Designing a minibinder against flagellar FliJ

The target is the flagellar FliJ protein from Acidithiobacillaceae.

Target sequence: MSREQTIRYLQDMAGMREQDLRRSLLAQRQMLNQLREKYALLQGYLDHYRQESAAREGAGIAGGDILRWRGFLQQLNTVLQQQGQLIREQEQRLQHIQEQWQQAKAREQGFSHLLQRLDHDRQLAALKRAQKEMDDWALRAVQMRVGF

Starting binder: MSKIQRRMYKILKRLKRQSKQYIREAREMMKSGDEAVRAKGARDLAGSRRDLRYAKIWLRILFDDDDD

A model of the two together, with the target as the first chain:
Amino acid sequence: MSREQTIRYLQDMAGMREQDLRRSLLAQRQMLNQLREKYALLQGYLDHYRQESAAREGAGIAGGDILRWRGFLQQLNTVLQQQGQLIREQEQRLQHIQEQWQQAKAREQGFSHLLQRLDHDRQLAALKRAQKEMDDWALRAVQMRVGF
Amino acid sequence: MSKIQRRMYKILKRLKRQSKQYIREAREMMKSGDEAVRAKGARDLAGSRRDLRYAKIWLRILFDDDDD
């Protein structure tokens, strides 16, 4: 396999990996946004519930429902903490995928630049050969004129 | 479903069921001839209705559960 063929193969592999990682990154971002929205809604309703309970207690309305719900609120808080941990884990996963995507993109670009340089060098060599052929032709034409 | 989501669903369904039961009990207390019992029933009714409202909201948002 020629050097150029090897570089094209590596560029293709980096490009395919970049595309796979980009699709994965988009899907994982959508999943993370959905998790964050549900977490924010739960937290908001829990905060509102706590504020209503405090307002009722301050107005002299019975706090017995707060005690009845104490076990439930503990369990809900545990679930929210577990959900928060899942979100943090998903954020770390996204960070790793983004780093891998950036590396694949940079690798593909590096091979692309190398191929452009090889093509440029080939074009320069062909131009120099054509100029030399033109010079040789002109020299022959002059030598034929002088021989007379 | 995740294990966490199933646990949350069970907790919310239990909360909804218990809130409905407490509403029924509070309404019976409000029929009492004893003013202190009626007052306790009124407080319990208000709190239990609030708890039922939140359980329904959380079930709807998280699980698309609109069961009355």

Every structure and outcome here comes from prediction, not from measurement.

1. Problem: I'm curious whether Y54→W/I57→F leaves the target bound more firmly than the parent sequence (the best binder so far) does. Solution: No, less firmly, by prediction. Both positions lie on the binder's second helix, against target Y45. Y54 also touches target Y49 and hydrogen-bonds to H48 and E52. The mutant has no reliable pose; the larger rings may crowd this patch.

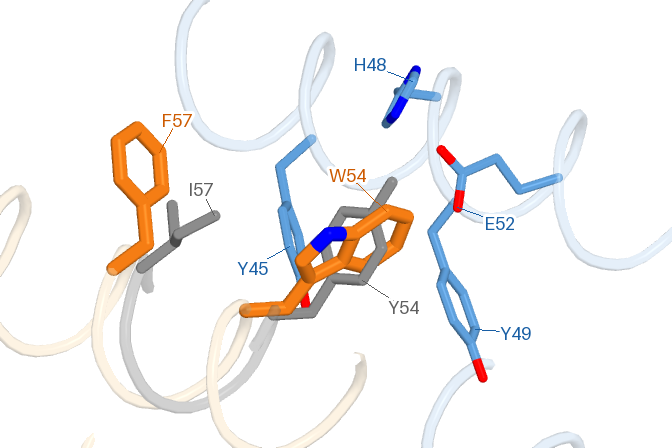
Y54→W/I57→F near target Y45, H48, Y49 and E52, with old side chains gray, new ones orange and target residues blue. Dashes in these pictures mark polar contacts in a single prediction; some don't hold up in repeat predictions, and the text doesn't count them.

2. Problem: Determine whether binding rises after R50→Y. Solution: No, predicted binding falls. R50, on the second helix, lies against target Y49 and hydrogen-bonds to S53. Tyrosine removes a like charge near target R56, yet the model cannot place the mutant with confidence. Arginine's reach and polar tip probably outweigh that repulsion.

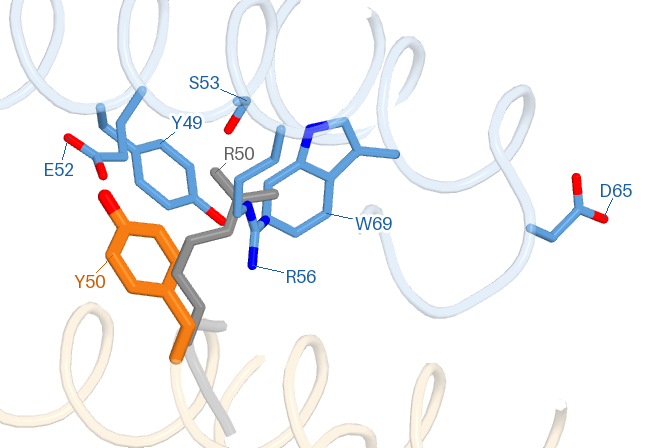
R50→Y near target Y49, E52, S53 and R56.

3. Problem: Would the binder bind better or worse after I4→M/Y22→P/D44→N/I57→S? Solution: Worse, the model suggests. In the parent sequence, I4 meets target Q82 and L86, Y22 meets R68, and I57 meets Y45, while D44 has no steady partner. No dependable complex emerges. Proline may disrupt the first helix and serine offers little nonpolar surface, but neither swap is tested alone.

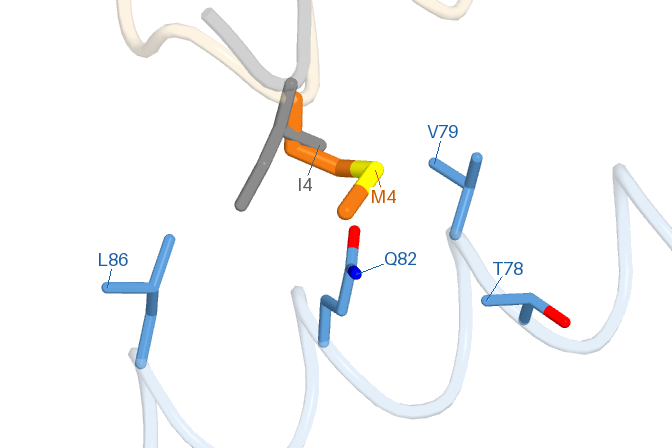
I4→M, overlaid on the parent's pose, near target Q82 and L86.

4. Problem: Does M8→K/R50→E leave the target bound more firmly? Solution: No, less firmly in the prediction. Lysine puts a charge where M8, on the first helix, covers nonpolar target V79. Glutamate might complement target R56, but it also sits near acidic E52. The mutant's placement is uncertain, so these explanations are tentative.

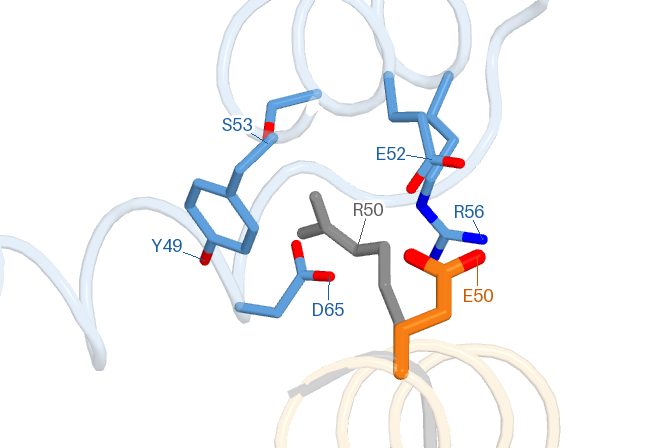
R50→E, overlaid on the parent's pose, near target E52, S53 and R56.

5. Problem: Determine whether binding rises after M8→Q/I11→W/Y54→S/I61→V. Solution: Yes, predicted binding rises sharply, and the pose shifts. Q8 keeps methionine's contact with target V79 and adds a hydrogen bond to Q82. W11 retains target F72 and Q75 and reaches L76. S54 gives up target Y45, H48 and E52, but hydrogen-bonds to Y49 and touches F72. V61 trades target Y45 for K38 and L42, keeping L41. The gain belongs to the four swaps together, and all are carried forward.

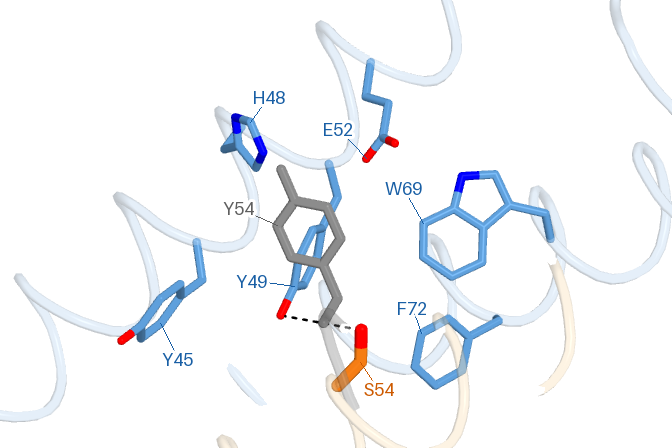
Y54→S near target Y45, H48, Y49, E52 and F72.

6. Problem: Would the binder bind better or worse after D51→N/S54→Y? Solution: Far better, as modelled. In the shifted pose, D51 only grazes target W69 and F72, whereas N51 hydrogen-bonds to Y49 and rests against F72. The restored Y54 loses serine's hydrogen bond but spans target Y45, Y49, F72 and L76. A neutral amide beside a ring plausibly suits this aromatic patch. Both swaps join the parent sequence.

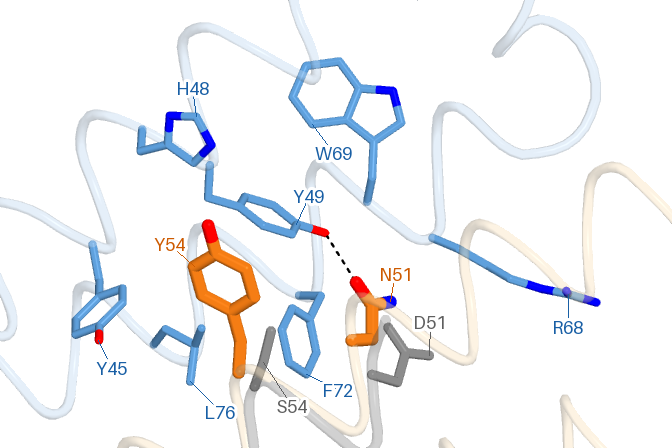
D51→N/S54→Y near target Y45, Y49, F72 and L76.

7. Problem: I'm curious whether Q8→T/R50→L/Y54→L/L62→T leaves the target bound more firmly. Solution: No, much less firmly by prediction, with no trustworthy pose. Q8 now hydrogen-bonds to target Q82 and Q83, and R50 forms a salt bridge with E52. Threonine is shorter than glutamine, and leucine cannot form that bridge. The mutant also loses the Y54 ring and shrinks L62, which touches target L42 and Q83. Any of these could contribute.

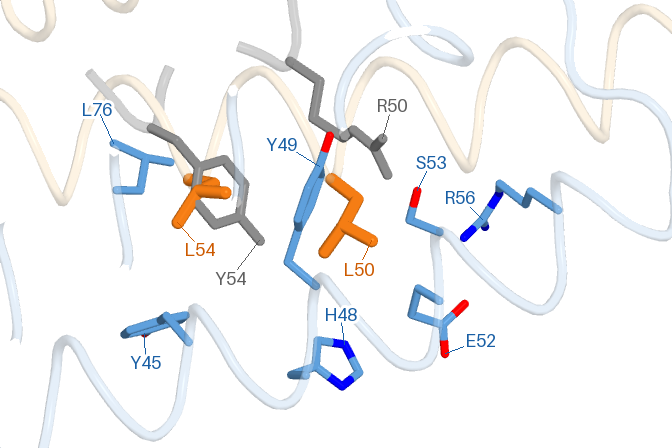
R50→L/Y54→L near target Y45, Y49, E52 and S53.

8. Problem: Determine whether binding rises after G47→W/N51→L. Solution: No, computed binding falls. G47, on the second helix, has no steady partner, while W47 reaches target R68 and W69. L51 still touches target F72 but cannot hydrogen-bond to Y49, and the first helix loses some packing against V79, Q82 and Q75. The added bulk apparently does not repay these losses.

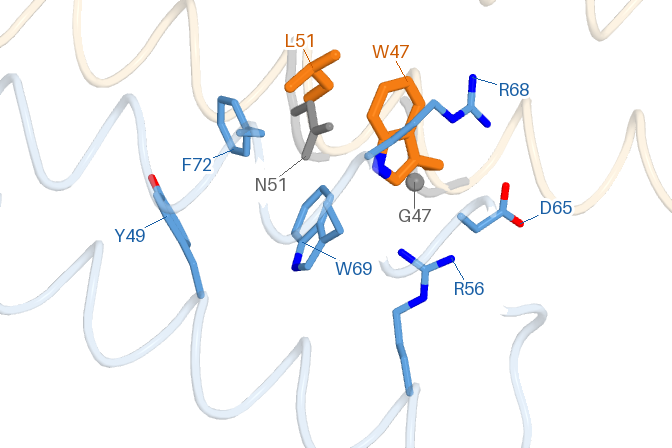
G47→W/N51→L near target Y49, R68, W69 and F72.

9. Problem: Would the binder bind better or worse after N51→F/W58→R? Solution: Far worse, the model suggests, and it finds no convincing complex. W58 nestles among target L42, Y45, L46, L76 and V79, a largely nonpolar setting that probably disfavors arginine's charge. Phenylalanine also cannot supply N51's hydrogen bond to target Y49, so the blame may be shared.

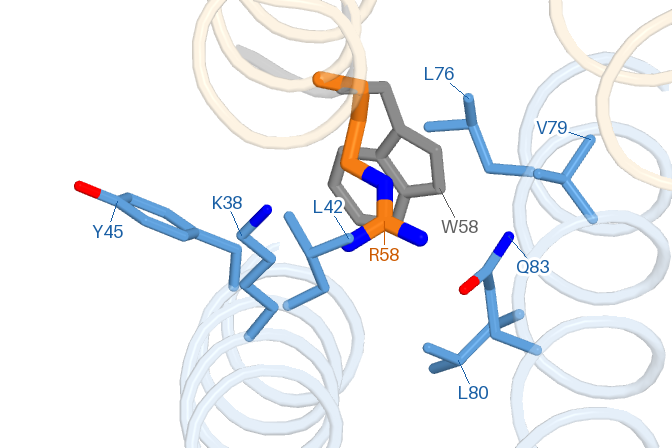
W58→R, overlaid on the parent's pose, near target L42, Y45, L76 and V79.

10. Problem: Does Q8→I/L15→H leave the target bound more firmly? Solution: No, the predicted hold is much weaker. Isoleucine cannot make Q8's side-chain hydrogen bonds with target Q82 and Q83. Histidine puts a polar ring where L15 meets target F72 and Q75. Both changes could loosen the first helix, though the pose is too uncertain to tell.

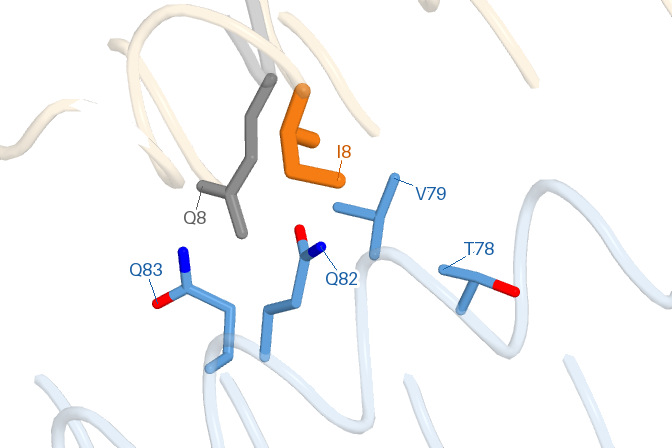
Q8→I, overlaid on the parent's pose, near target V79, Q82 and Q83.

11. Problem: Determine whether binding rises after Q8→F/R43→Q/R50→K/Y54→M. Solution: No, predicted binding falls steeply, leaving no well-defined pose. R43 only brushes target I61 and D65, so the other swaps seem likelier causes. They remove Q8's amide, replace Y54's ring among the target aromatics, and give position 50 fewer hydrogen-bond donors for target E52 and S53, although its charge survives.

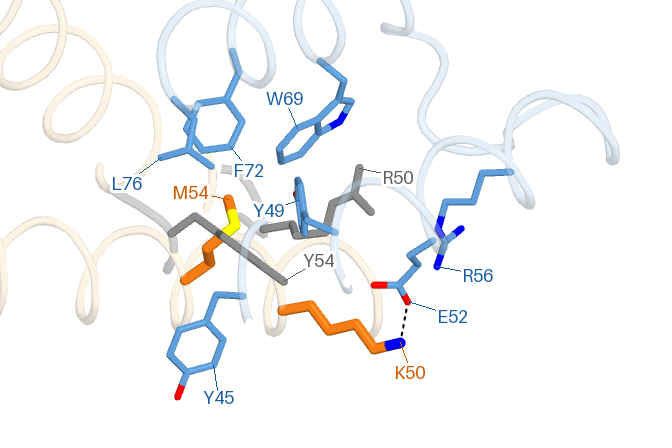
R50→K/Y54→M near target Y45, Y49, E52 and F72.

12. Problem: Would the binder bind better or worse after N51→A/L62→D? Solution: Much worse, by prediction. Alanine removes N51's hydrogen bond to target Y49, and aspartate brings a charge to where L62 lies against nonpolar target L42. Either could be costly, and the model offers no reliable arrangement of the two chains.

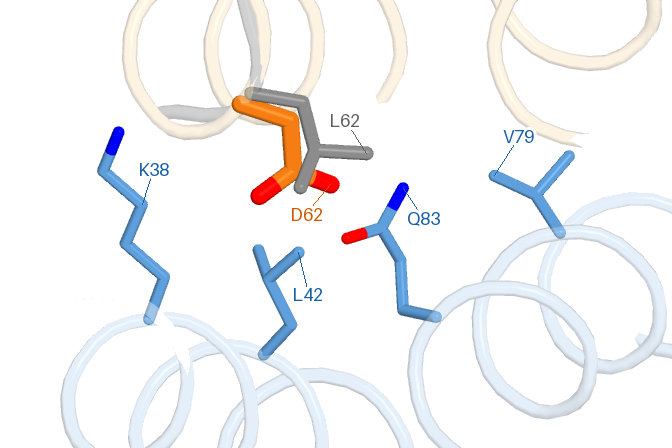
L62→D, overlaid on the parent's pose, near target K38, L42 and Q83.

13. Problem: I'm curious whether D66→T leaves the target bound more firmly. Solution: No, about as firmly, as modelled. Position 66 lies in the binder's tail loop, and neither residue has a lasting target contact, which likely explains the tolerance. Q8 loses its packing against target Q82 without evident cost. The parent sequence stays.

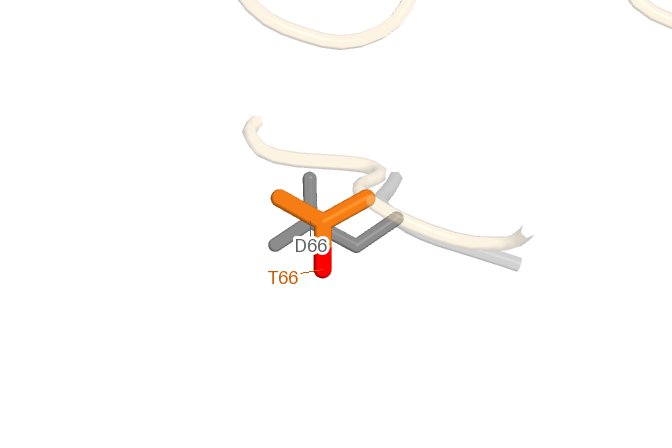
D66→T, with no target residue close enough to draw.

14. Problem: Determine whether binding rises after W11→I. Solution: Yes, predicted binding rises. W11 lies against target Q75 and T78, whereas I11 meets nonpolar V79. Binder I4 gains target Q85 and L86, and binder Q5 gains L86, although Q8's hydrogen bond to Q82 and L62's contact with Q83 go. The smaller side chain may let the first helix settle along the target. This swap is kept.

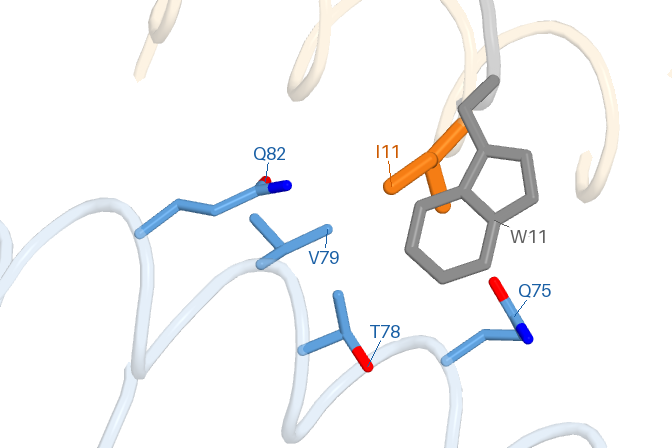
W11→I near target Q75, T78, V79 and Q82.

15. Problem: Would the binder bind better or worse after R7→D? Solution: Neither; predicted binding is similar. Both residues merely skim target Q82 from the first helix, so reversing the charge probably has little to disturb. The swap is not kept.

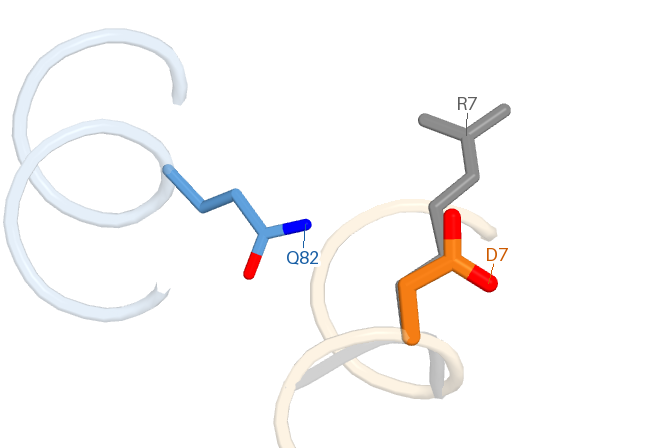
R7→D near target Q82.

16. Problem: Does Q8→V/L62→F leave the target bound more firmly? Solution: No, far less firmly in the prediction. V8 still touches target V79 but loses glutamine's hydrogen bonds to the V79 backbone and Q83. F62 meets target K38 and L42, as leucine does. The pose shifts, and binder I4 and Q5 lose target L86. The missing hydrogen bonds are a plausible cause, though the larger ring may contribute.

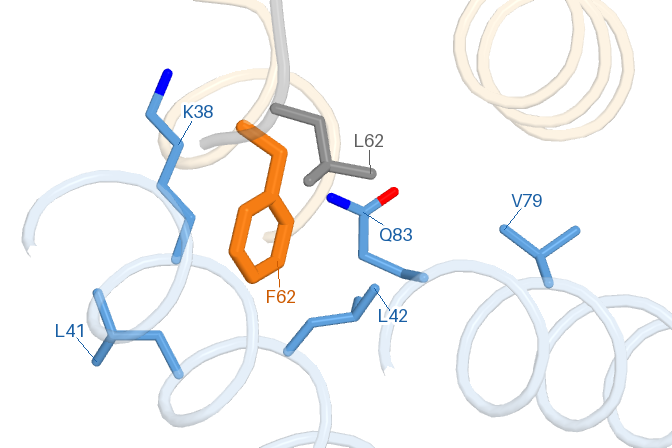
L62→F near target K38, L41 and L42.

The best design is mutant 14, with a confidently modelled interface and far better predicted binding than the start. Positions 11 and 54 have returned to their original residues, so the net change is M8→Q/D51→N/I61→V.

Final binder: MSKIQRRQYKILKRLKRQSKQYIREAREMMKSGDEAVRAKGARDLAGSRRNLRYAKIWLRVLFDDDDD

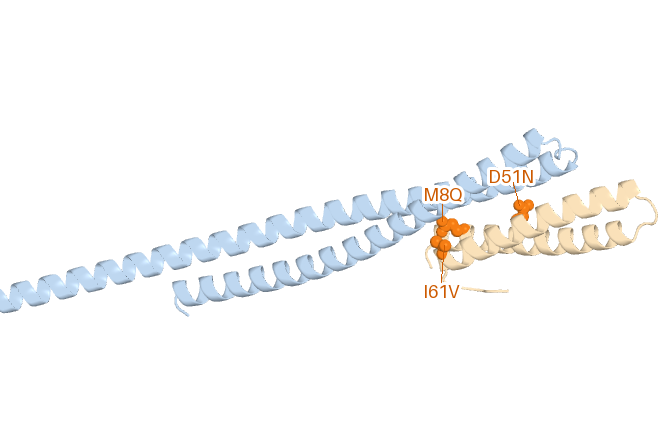
The final complex, with the target pale blue, the binder pale orange and side chains that differ from the start as orange spheres.

The predictions favor a nonpolar core on the binder's second helix, with polar partners beside it. W58 sits among target L42, Y45, L46, L76 and V79, Y54 lies against target Y45, Y49 and F72, and the modestly sized V61 and L62 cover target K38 and L42. Binder N51 supplies a neutral hydrogen bond to target Y49, while the long, positive R50 reaches target E52 and S53.

On the first helix, they favor glutamine at 8, hydrogen-bonding to target Q83 and the V79 backbone, and isoleucine over tryptophan at 11. Binder I4, L12 and L15 add nonpolar contact along target L86, V79 and F72. Positions 7 and 66 tolerate the swaps tried.

The predictions argue against charges at binder positions 58 and 62, nonpolar replacements for Q8 or N51, and replacing R50. Most of these warnings come from combined swaps, so they describe a pattern rather than the cost of each residue.